Engineer: The target is a DHH family phosphoesterase from Haloarcula sp. Atlit-7R, possibly just one domain of it. The site spans helix, strand and loop residues.

Target sequence: MASATGVLRSHGYRAGDLFVSFSEVGAHEGTTATRLRSAGVDLAVICSKQGDKIRVTARASDQMAQQVSLGATLLPTLADEFGGDGGGHDTAGSATVTGADIDSLIDAVLEILRVELGMTFSEVSC

Starting binder, 94 residues: SSEEEFKELKELAAELEAAGFNDEELIDEYLDLAAELFSEAVREGNSELLEKLFQSIKKLAEAADKYGNEEIVEFFEIMAVPYVFEKAKIEERQ

This is the structural model for those sequences.
């Protein structure tokens, strides 16, 4: 199967009934995030490497966005932490960041969620 | 019904393979229906449909890989994580 390296392109985390997905893709970031949301993911975070920068595309369920707005909280906080720009709407937005890699972005998002929700997310094993 | 939609999904998969994965509109149609069926199976607690759907997507991704189509392969890889999560959740309730 396509995961020849033994490392998945996608990581999942849960806290209670909330599920968060992080994925790295080469293209179609918005469409991919929307499909994950349709499949029931509460926060879909799609990362795409753009030279020295990472473009972060995010979509959230209404439940998630009511507690952590993407445009007001999540994406601007990432941009402040790593350098760059980020924003959008409560349930849909993007950021471009310069000082991060994928792993540091995952850690930062999970920490923001822990602070804002009071919940600790645990990785889902595949 | 979700059974009829699953039959439609398999027909789309056959069309995609017959066209060599070159029809972007048909790819979008397939992926959108697959995501919707996934959500329906989860909402209904239908682990049998969820597993059949996942295996059908996996089979198409294997064929798409031979043709060099990355979008369908990426979709399958991305869906593997929510699949494991949702299937386990359904089975815990049963």
């Amino acid at each position: 199967m396509a995961s020849a390296t033994g490392v998945l392109r996608s990581h999942g985390y849960r806290a209670g009934d909330l599920f968060v997905s992080f994925s790295e893709v080469g293209a179609h970031e918005g469409t991919t995030a929307t499909r994950l949301r349709s499949a029931g993911v509460d926060l879909a975070v799609i990362c795409s490497k753009q030279g020295d920068k990472i473009r972060v595309t995010a979509r959230a369920s209404d439940q998630m966005a009511q507690q952590v707005s993407l445009g007001a909280t999540l994406l601007p906080t990432l941009a402040d932490e790593f350098g760059g720009d980020g924003g959008g709407h409560d349930t849909a937005g993007s950021a471009t960041v310069t000082g991060a890699d994928i792993d540091s972005l995952i850690d930062a998002v999970l920490e923001i969620l822990r602070v804002e929700l009071g919940m600790t997310f645990s990785e889902v094993s595949c | 019904s979700s059974e009829e939609e699953f039959k439609e999904l398999k027909e789309l998969a056959a069309e995609l393979e017959a066209a060599g994965f070159n029809d972007e509109e048909l790819i979008d149609e397939y992926l959108d229906l697959a995501a919707e069926l996934f959500s329906e199976a989860v909402r209904e607690g239908n682990s049998e449909l969820l597993e059949k759907l996942f295996q059908s997507i996996k089979k198409l991704a294997e064929a798409a890989d031979k043709y060099g189509n990355e979008e369908i392969v990426e979709f399958f890889e991305i869906m593997a994580v929510p699949y494991v999560f949702e299937k386990a959740k359904i089975e815990e309730r049963q």

How do they fit together?

Analyst: None of these binders has been made or tested, and both the structures and the binding effects are predictions. On the binder's second helix, D28 and D32 form salt bridges with target R35. Its fourth helix runs from target H28 past L36 and F19 to R14. The starting binder is our reference until a variant beats it.

Engineer: What's the verdict on E74→D/M79→Q/V81→W?

Analyst: Very unfavourable, with much weaker predicted binding. Binder E74 pairs with target R9, M79 rests on A39, and V81 lies against S10, F19 and C126. The variant has no reliable docking position. Tryptophan may be too bulky, but shortening the acid or making position 79 polar could also hurt.

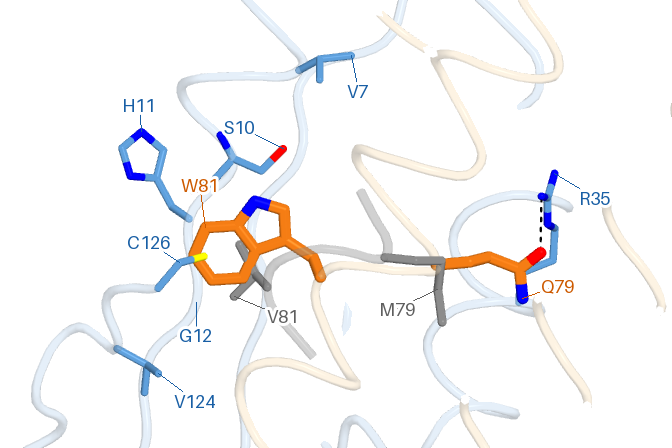
V81→W and M79→Q near target S10, R35 and C126, with old side chains gray, new ones orange and target residues blue. Here and below, any dashes link polar atoms that lie close in one sampled model; a bond that most other predictions lack is treated as absent in the text.

Engineer: Is D28→E/I78→M/V81→I a gain or a loss?

Analyst: A large predicted loss. The binder's D28 pairs with target R35, and its I78 touches S23 and L36. Each change preserves charge or hydrophobic character, yet the variant can't be placed with confidence. Shape may matter as much as chemistry here.

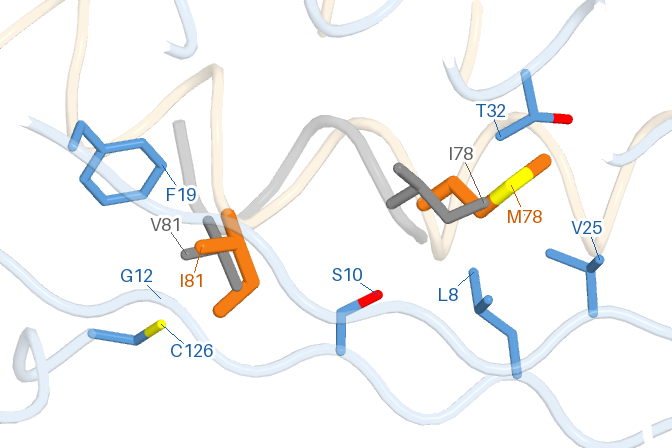
V81→I and I78→M near target S10, F19, V25 and C126.

Engineer: Does F38→Y/I78→L/F85→Y improve or worsen binding?

Analyst: It worsens it sharply in the prediction. Binder F38 meets target A39, while F85 covers R14 and F19. The added hydroxyls may be costly to bury, or leucine may fit poorly. With no dependable model of this complex, I can't tell which.

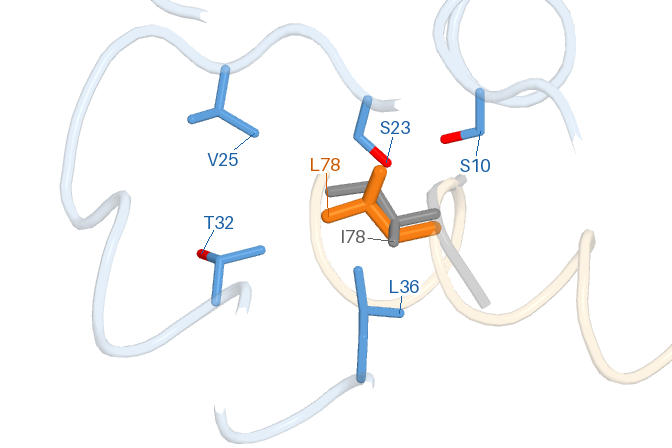
I78→L near target S23, V25 and L36.

Engineer: Is S39→A expected to keep, gain or lose binding?

Analyst: Likely to keep it. The binder's serine hydrogen-bonds to the backbone of target S38, whereas alanine only grazes target S38 and A39. That bond seems dispensable, and the reference stays.

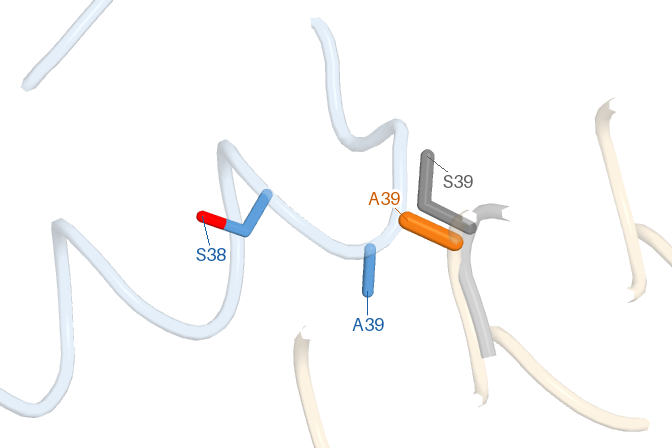
Binder S39→A beside target S38 and A39.

Engineer: What's the verdict on F75→Q/I78→Y/F85→Q?

Analyst: Unfavourable, with weaker predicted binding. Binder F75 lies along target R35 and F85 along R14 and F19. Glutamines replace those broad rings with flexible polar groups, while tyrosine adds bulk near target L36. The docking becomes uncertain, so no single cause stands out.

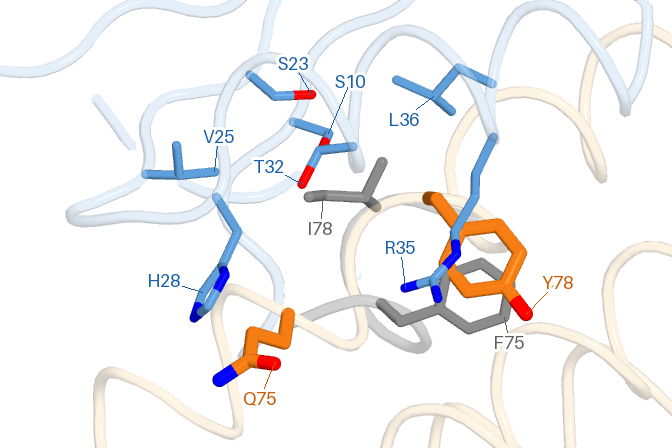
I78→Y and F75→Q near target S23, H28, R35 and L36.

Engineer: Is V84→A a gain or a loss?

Analyst: Seemingly a wash in the prediction. Valine skims target S125 and C126, while alanine settles against C126. Binder E74 gains a hydrogen bond to the backbone of target G26, and E77 loses one to S3. These may cancel, and we keep the reference.

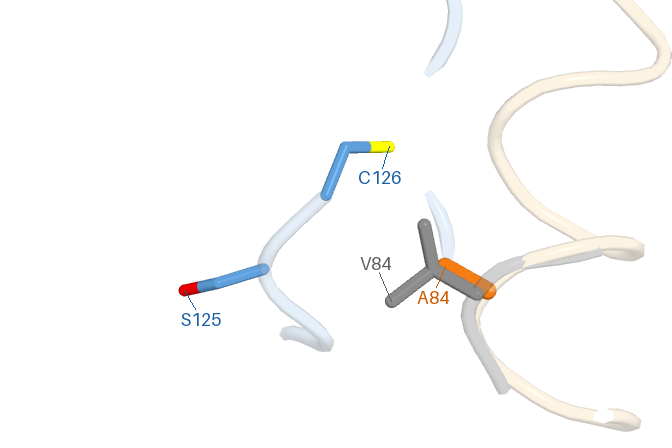
V84→A beside target S125 and C126.

Engineer: Does L31→M/V81→P/A88→Q improve or worsen binding?

Analyst: It improves predicted binding greatly, and this becomes the reference. Binder M31 keeps leucine's contact with target R35. P81 fits against target S10, H11 and C126, and Q88 hydrogen-bonds to R14, where alanine had no lasting contact. Binder V84 also reaches target V124, and F85 reaches D17 and L18, although E71 loses its salt bridge to R35. Proline may reshape the helix helpfully, but the three changes share the credit.

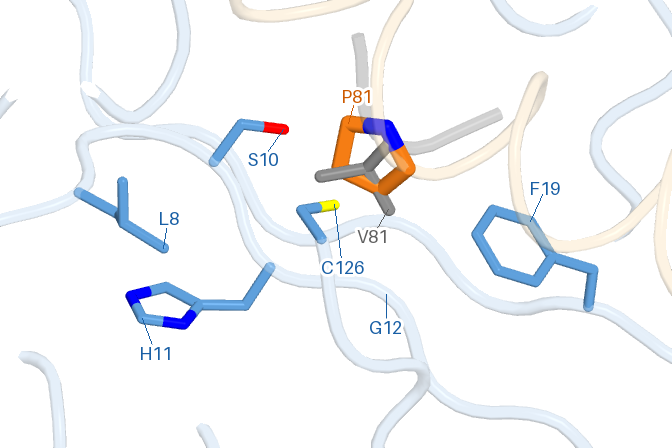
V81→P near target S10, H11, F19 and C126.

Engineer: Is K89→D expected to keep, gain or lose binding?

Analyst: Likely to lose it. The binder's lysine only brushes target R14 and D17, but aspartate puts a negative charge beside D17. Repulsion may explain why binder Q88 loses its bond to R14 and F85 leaves D17 and L18.

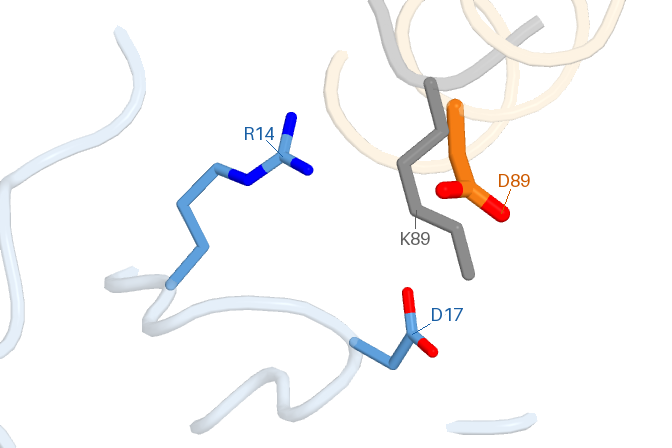
K89→D beside target R14 and D17.

Engineer: What's the verdict on D28→E/P81→A/E92→D?

Analyst: Very unfavourable for predicted binding. Binder E28 fails to keep the salt bridge to target R35, and the shorter D92 loses the one E92 makes to R14. A81 makes only glancing contacts where proline sat snugly, and Q88's hydrogen bond goes too. The acids probably need the proper reach as well as charge.

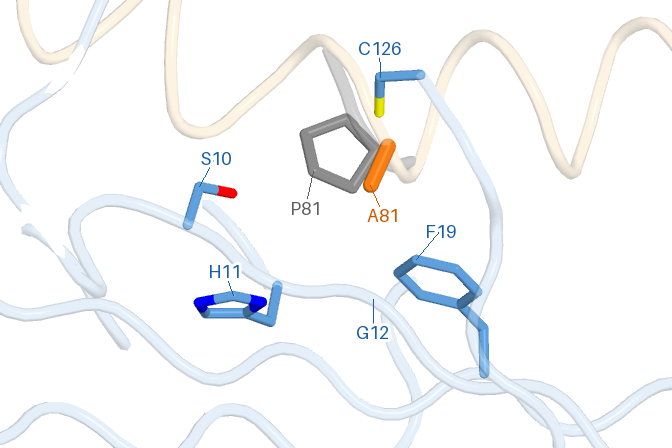
P81→A near target S10, H11, G12 and C126.

Engineer: Is E62→F/E77→V/F85→L a gain or a loss?

Analyst: A large predicted loss, with no trustworthy placement on the target. In the reference, binder E62 touches target M1, E77 lightly meets R9 and its neighbours, and F85 spans R14, D17, L18 and F19. Leucine may cover that patch poorly, though its effect isn't isolated.

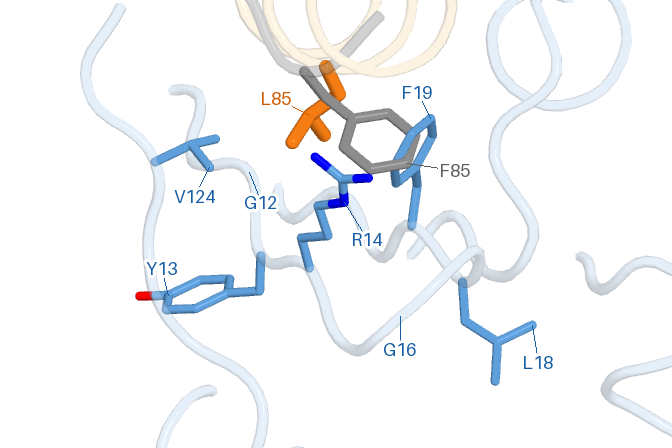
F85→L near target R14, L18, F19 and V124.

Engineer: Does E62→K improve or worsen binding?

Analyst: Neither; the prediction looks neutral. The binder's lysine gives up glutamate's contact with target M1, suggesting that this contact contributes little. The reference keeps E62.

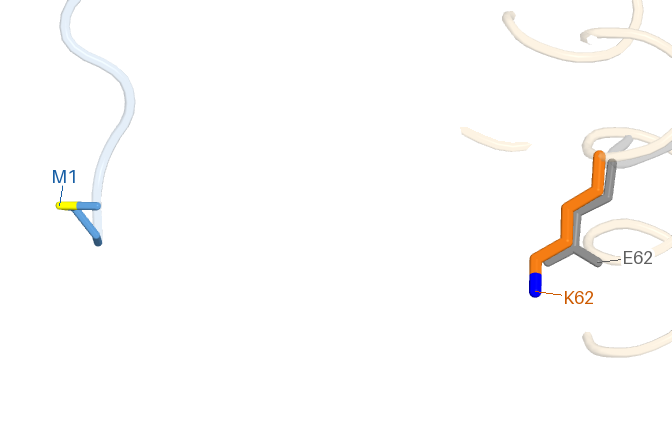
E62→K near target M1.

Engineer: Is S39→N expected to keep, gain or lose binding?

Analyst: Likely to lose it. In this reference the binder's serine rests against target A39. Asparagine hydrogen-bonds to the backbone of target S38 instead, and binder E62 leaves M1. The extra bond apparently doesn't pay for accommodating a larger side chain.

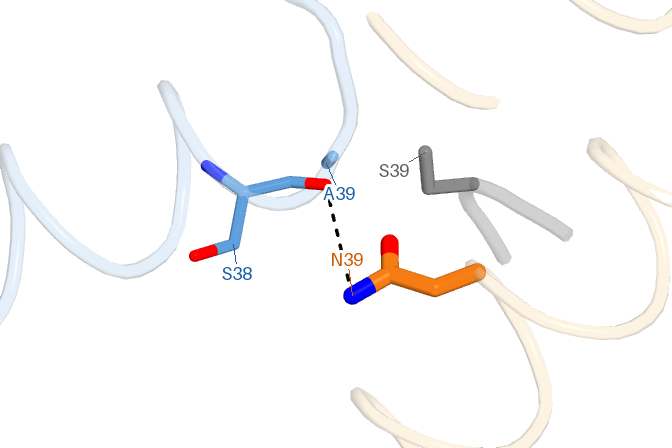
Binder S39→N beside target S38 and A39.

Engineer: What's the verdict on S39→I?

Analyst: Very unfavourable, with much weaker predicted binding. Isoleucine presses on target S38 rather than A39. Binder P81 gains contact with target F19, but D28 loses its bridge to R35 and E62 leaves M1. Since alanine was tolerated earlier, I suspect bulk that nudges the second helix away.

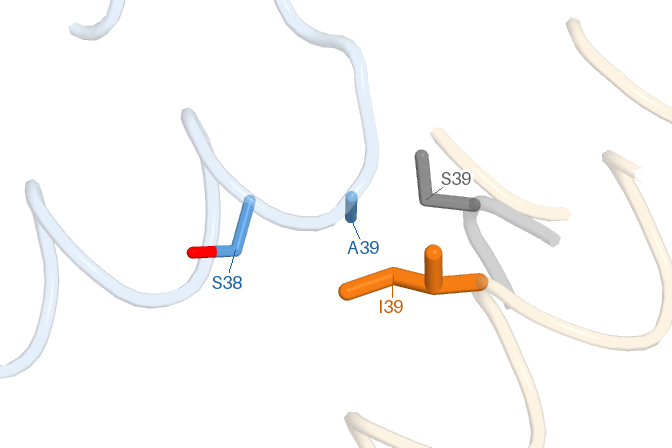
Binder S39→I beside target S38 and A39.

Engineer: Is F75→Y/Q88→F/R93→E a gain or a loss?

Analyst: A large predicted loss. Binder Y75 still lies along target R35, but F88 can't make glutamine's hydrogen bond to R14. E93 loses arginine's faint contact with target D17, and F85 also leaves D17. New contacts with target R9 and S10 apparently don't make up for these.

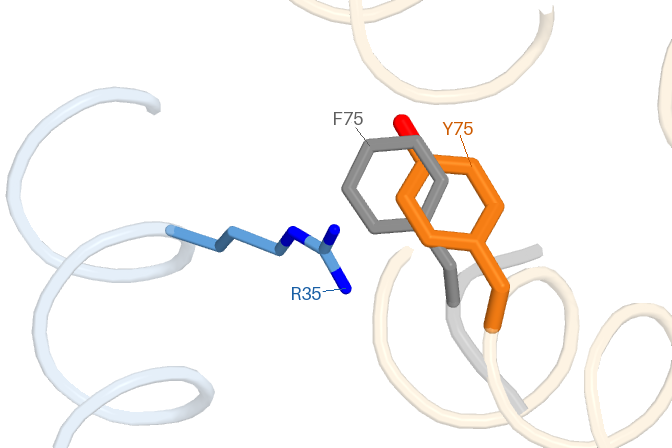
F75→Y beside target R35.

Engineer: Does E74→K/Q88→T/E92→A improve or worsen binding?

Analyst: It worsens predicted binding greatly. Binder K74 still touches target V25 but loses glutamate's salt bridge to R9. T88 and A92 both let go of target R14. Stripping the partners from these arginines is a plausible cause, though I can't divide the blame.

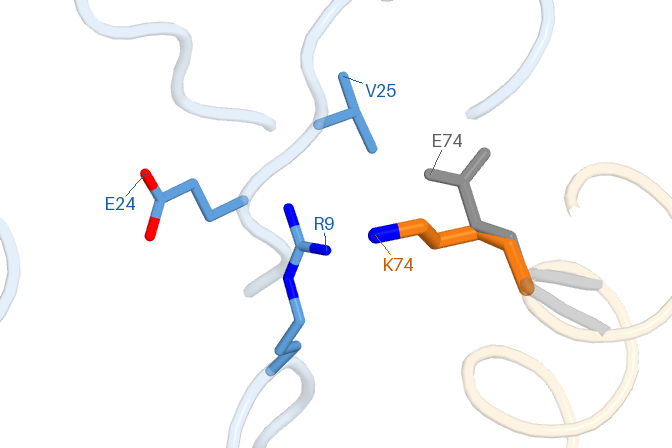
E74→K near target R9, E24 and V25.

Engineer: Is S39→G/A61→G/I78→Q expected to keep, gain or lose binding?

Analyst: Likely to lose it. The glycines give up the binder's contacts with target A39 and M1, and may loosen its helices. Q78 keeps target L36, adds S10 and hydrogen-bonds to S23. However, the binder sits differently, gaining contacts around target A2, A4 and T5 while P81 leaves S10 and V84 leaves V124.

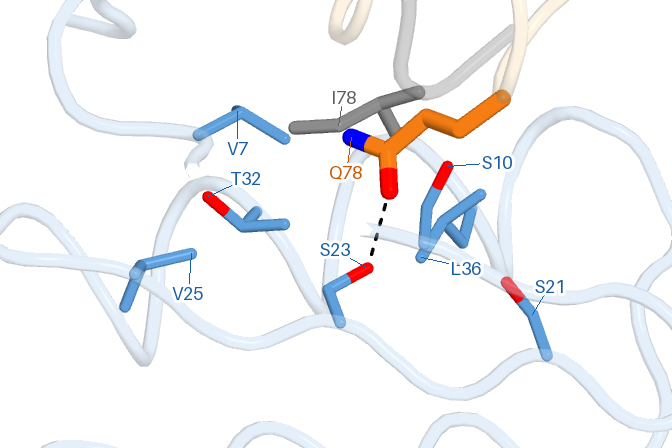
I78→Q near target S10, S23 and L36.

Engineer: What's the verdict on I78→A?

Analyst: Favourable: predicted binding improves, making this the reference. Alanine still touches target L36. Binder E71 gains contact with target H28 and E74 hydrogen-bonds to the backbone of G26, though F85 leaves L18. The smaller side chain may let the helix settle closer, which would fit the losses in the variants carrying larger replacements here.

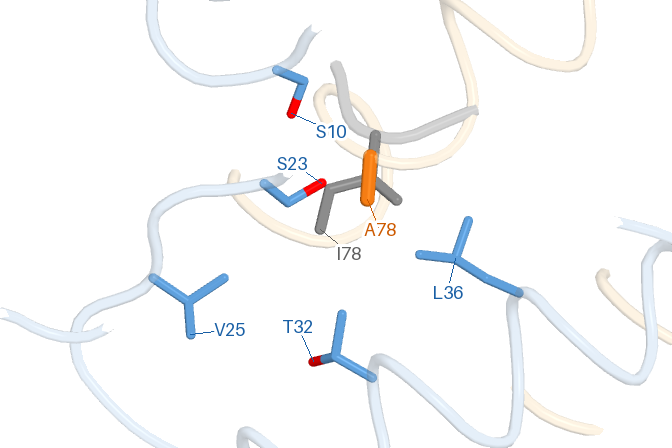
I78→A near target S23, V25 and L36.

Engineer: Is F21→L/E71→Q/V84→A a gain or a loss?

Analyst: A predicted gain, and all three changes enter the reference. Binder position 21, in a loop, stays clear of the target, Q71 still touches target H28, and A84 keeps C126 while leaving V124. Binder Q88 now also lies against target R14, while S39 loses a backbone bond to S38. These contacts don't clearly explain the gain, and V84→A alone was neutral in the starting binder.

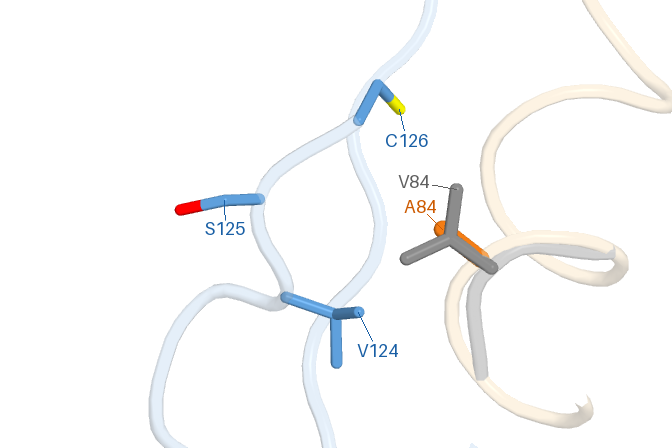
V84→A near target V124, S125 and C126.

Engineer: Does A35→S/Q71→E/P82→V improve or worsen binding?

Analyst: It worsens it in the prediction. Binder S35 still meets target R35, E71 meets H28, and V82 meets F19 and V41. Binder P81 loses target F19, while S39 regains its bond to S38. Replacing proline may alter the helix's shape, but such similar contacts leave the cause unclear.

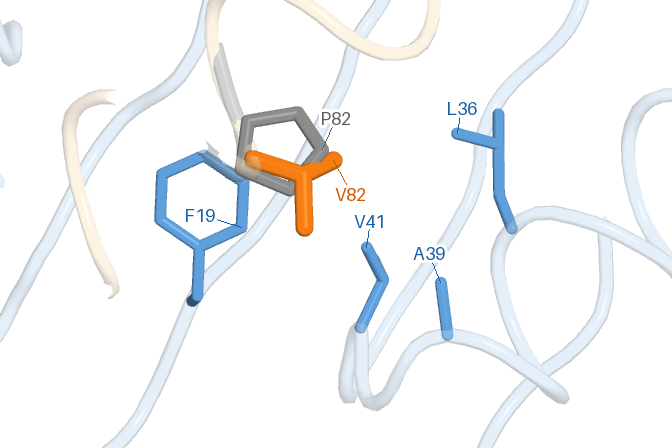
P82→V near target F19, L36 and V41.

Engineer: Which design comes out best overall?

Analyst: The one carrying F21→L/L31→M/E71→Q/I78→A/V81→P/V84→A/A88→Q. Its interface is confidently modelled, and its predicted binding is far better than the starting binder's.

Final sequence: SSEEEFKELKELAAELEAAGLNDEELIDEYMDLAAELFSEAVREGNSELLEKLFQSIKKLAEAADKYGNEQIVEFFEAMAPPYAFEKQKIEERQ

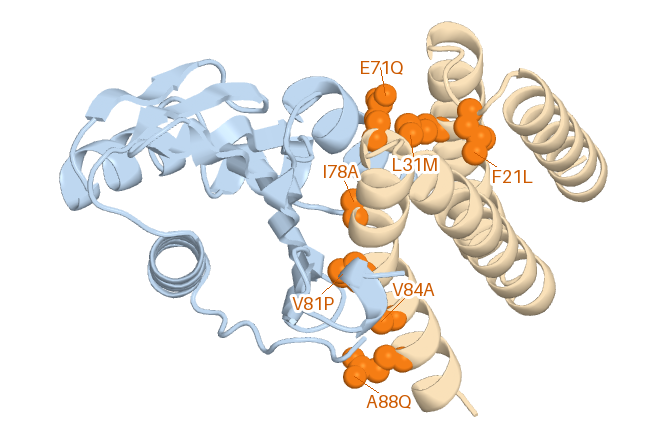
The whole final complex, with the target pale blue, the binder pale orange and side chains that differ from the start as orange spheres.

Engineer: So what does this target want from a binder?

Analyst: The predictions favour surrounding its exposed arginines with both polar partners and nonpolar surface. Target R35 takes salt bridges from binder D28 and D32, with M31, A35 and F75 alongside. Target R14 takes an aromatic ring from F85, a hydrogen bond from Q88 and a salt bridge from E92. Target R9 pairs with binder E77, while E74 bonds to the backbone of G26.

Between the arginines, they favour compact binder side chains: alanine at 78 against target L36, prolines at 81 and 82 around F19, and serine or alanine at 39. Binder F38 and M79 supply hydrophobic contact with target A39. Support for many of these comes from contacts and grouped changes, so it is less certain than the single-change results at 39, 78 and 89.

The predictions argue against bulk at binder positions 39 and 78, and against an acid at 89 beside target D17. More tentatively, they discourage changing the length of the acids at 28 and 92, or replacing P81, P82, F85 or Q88.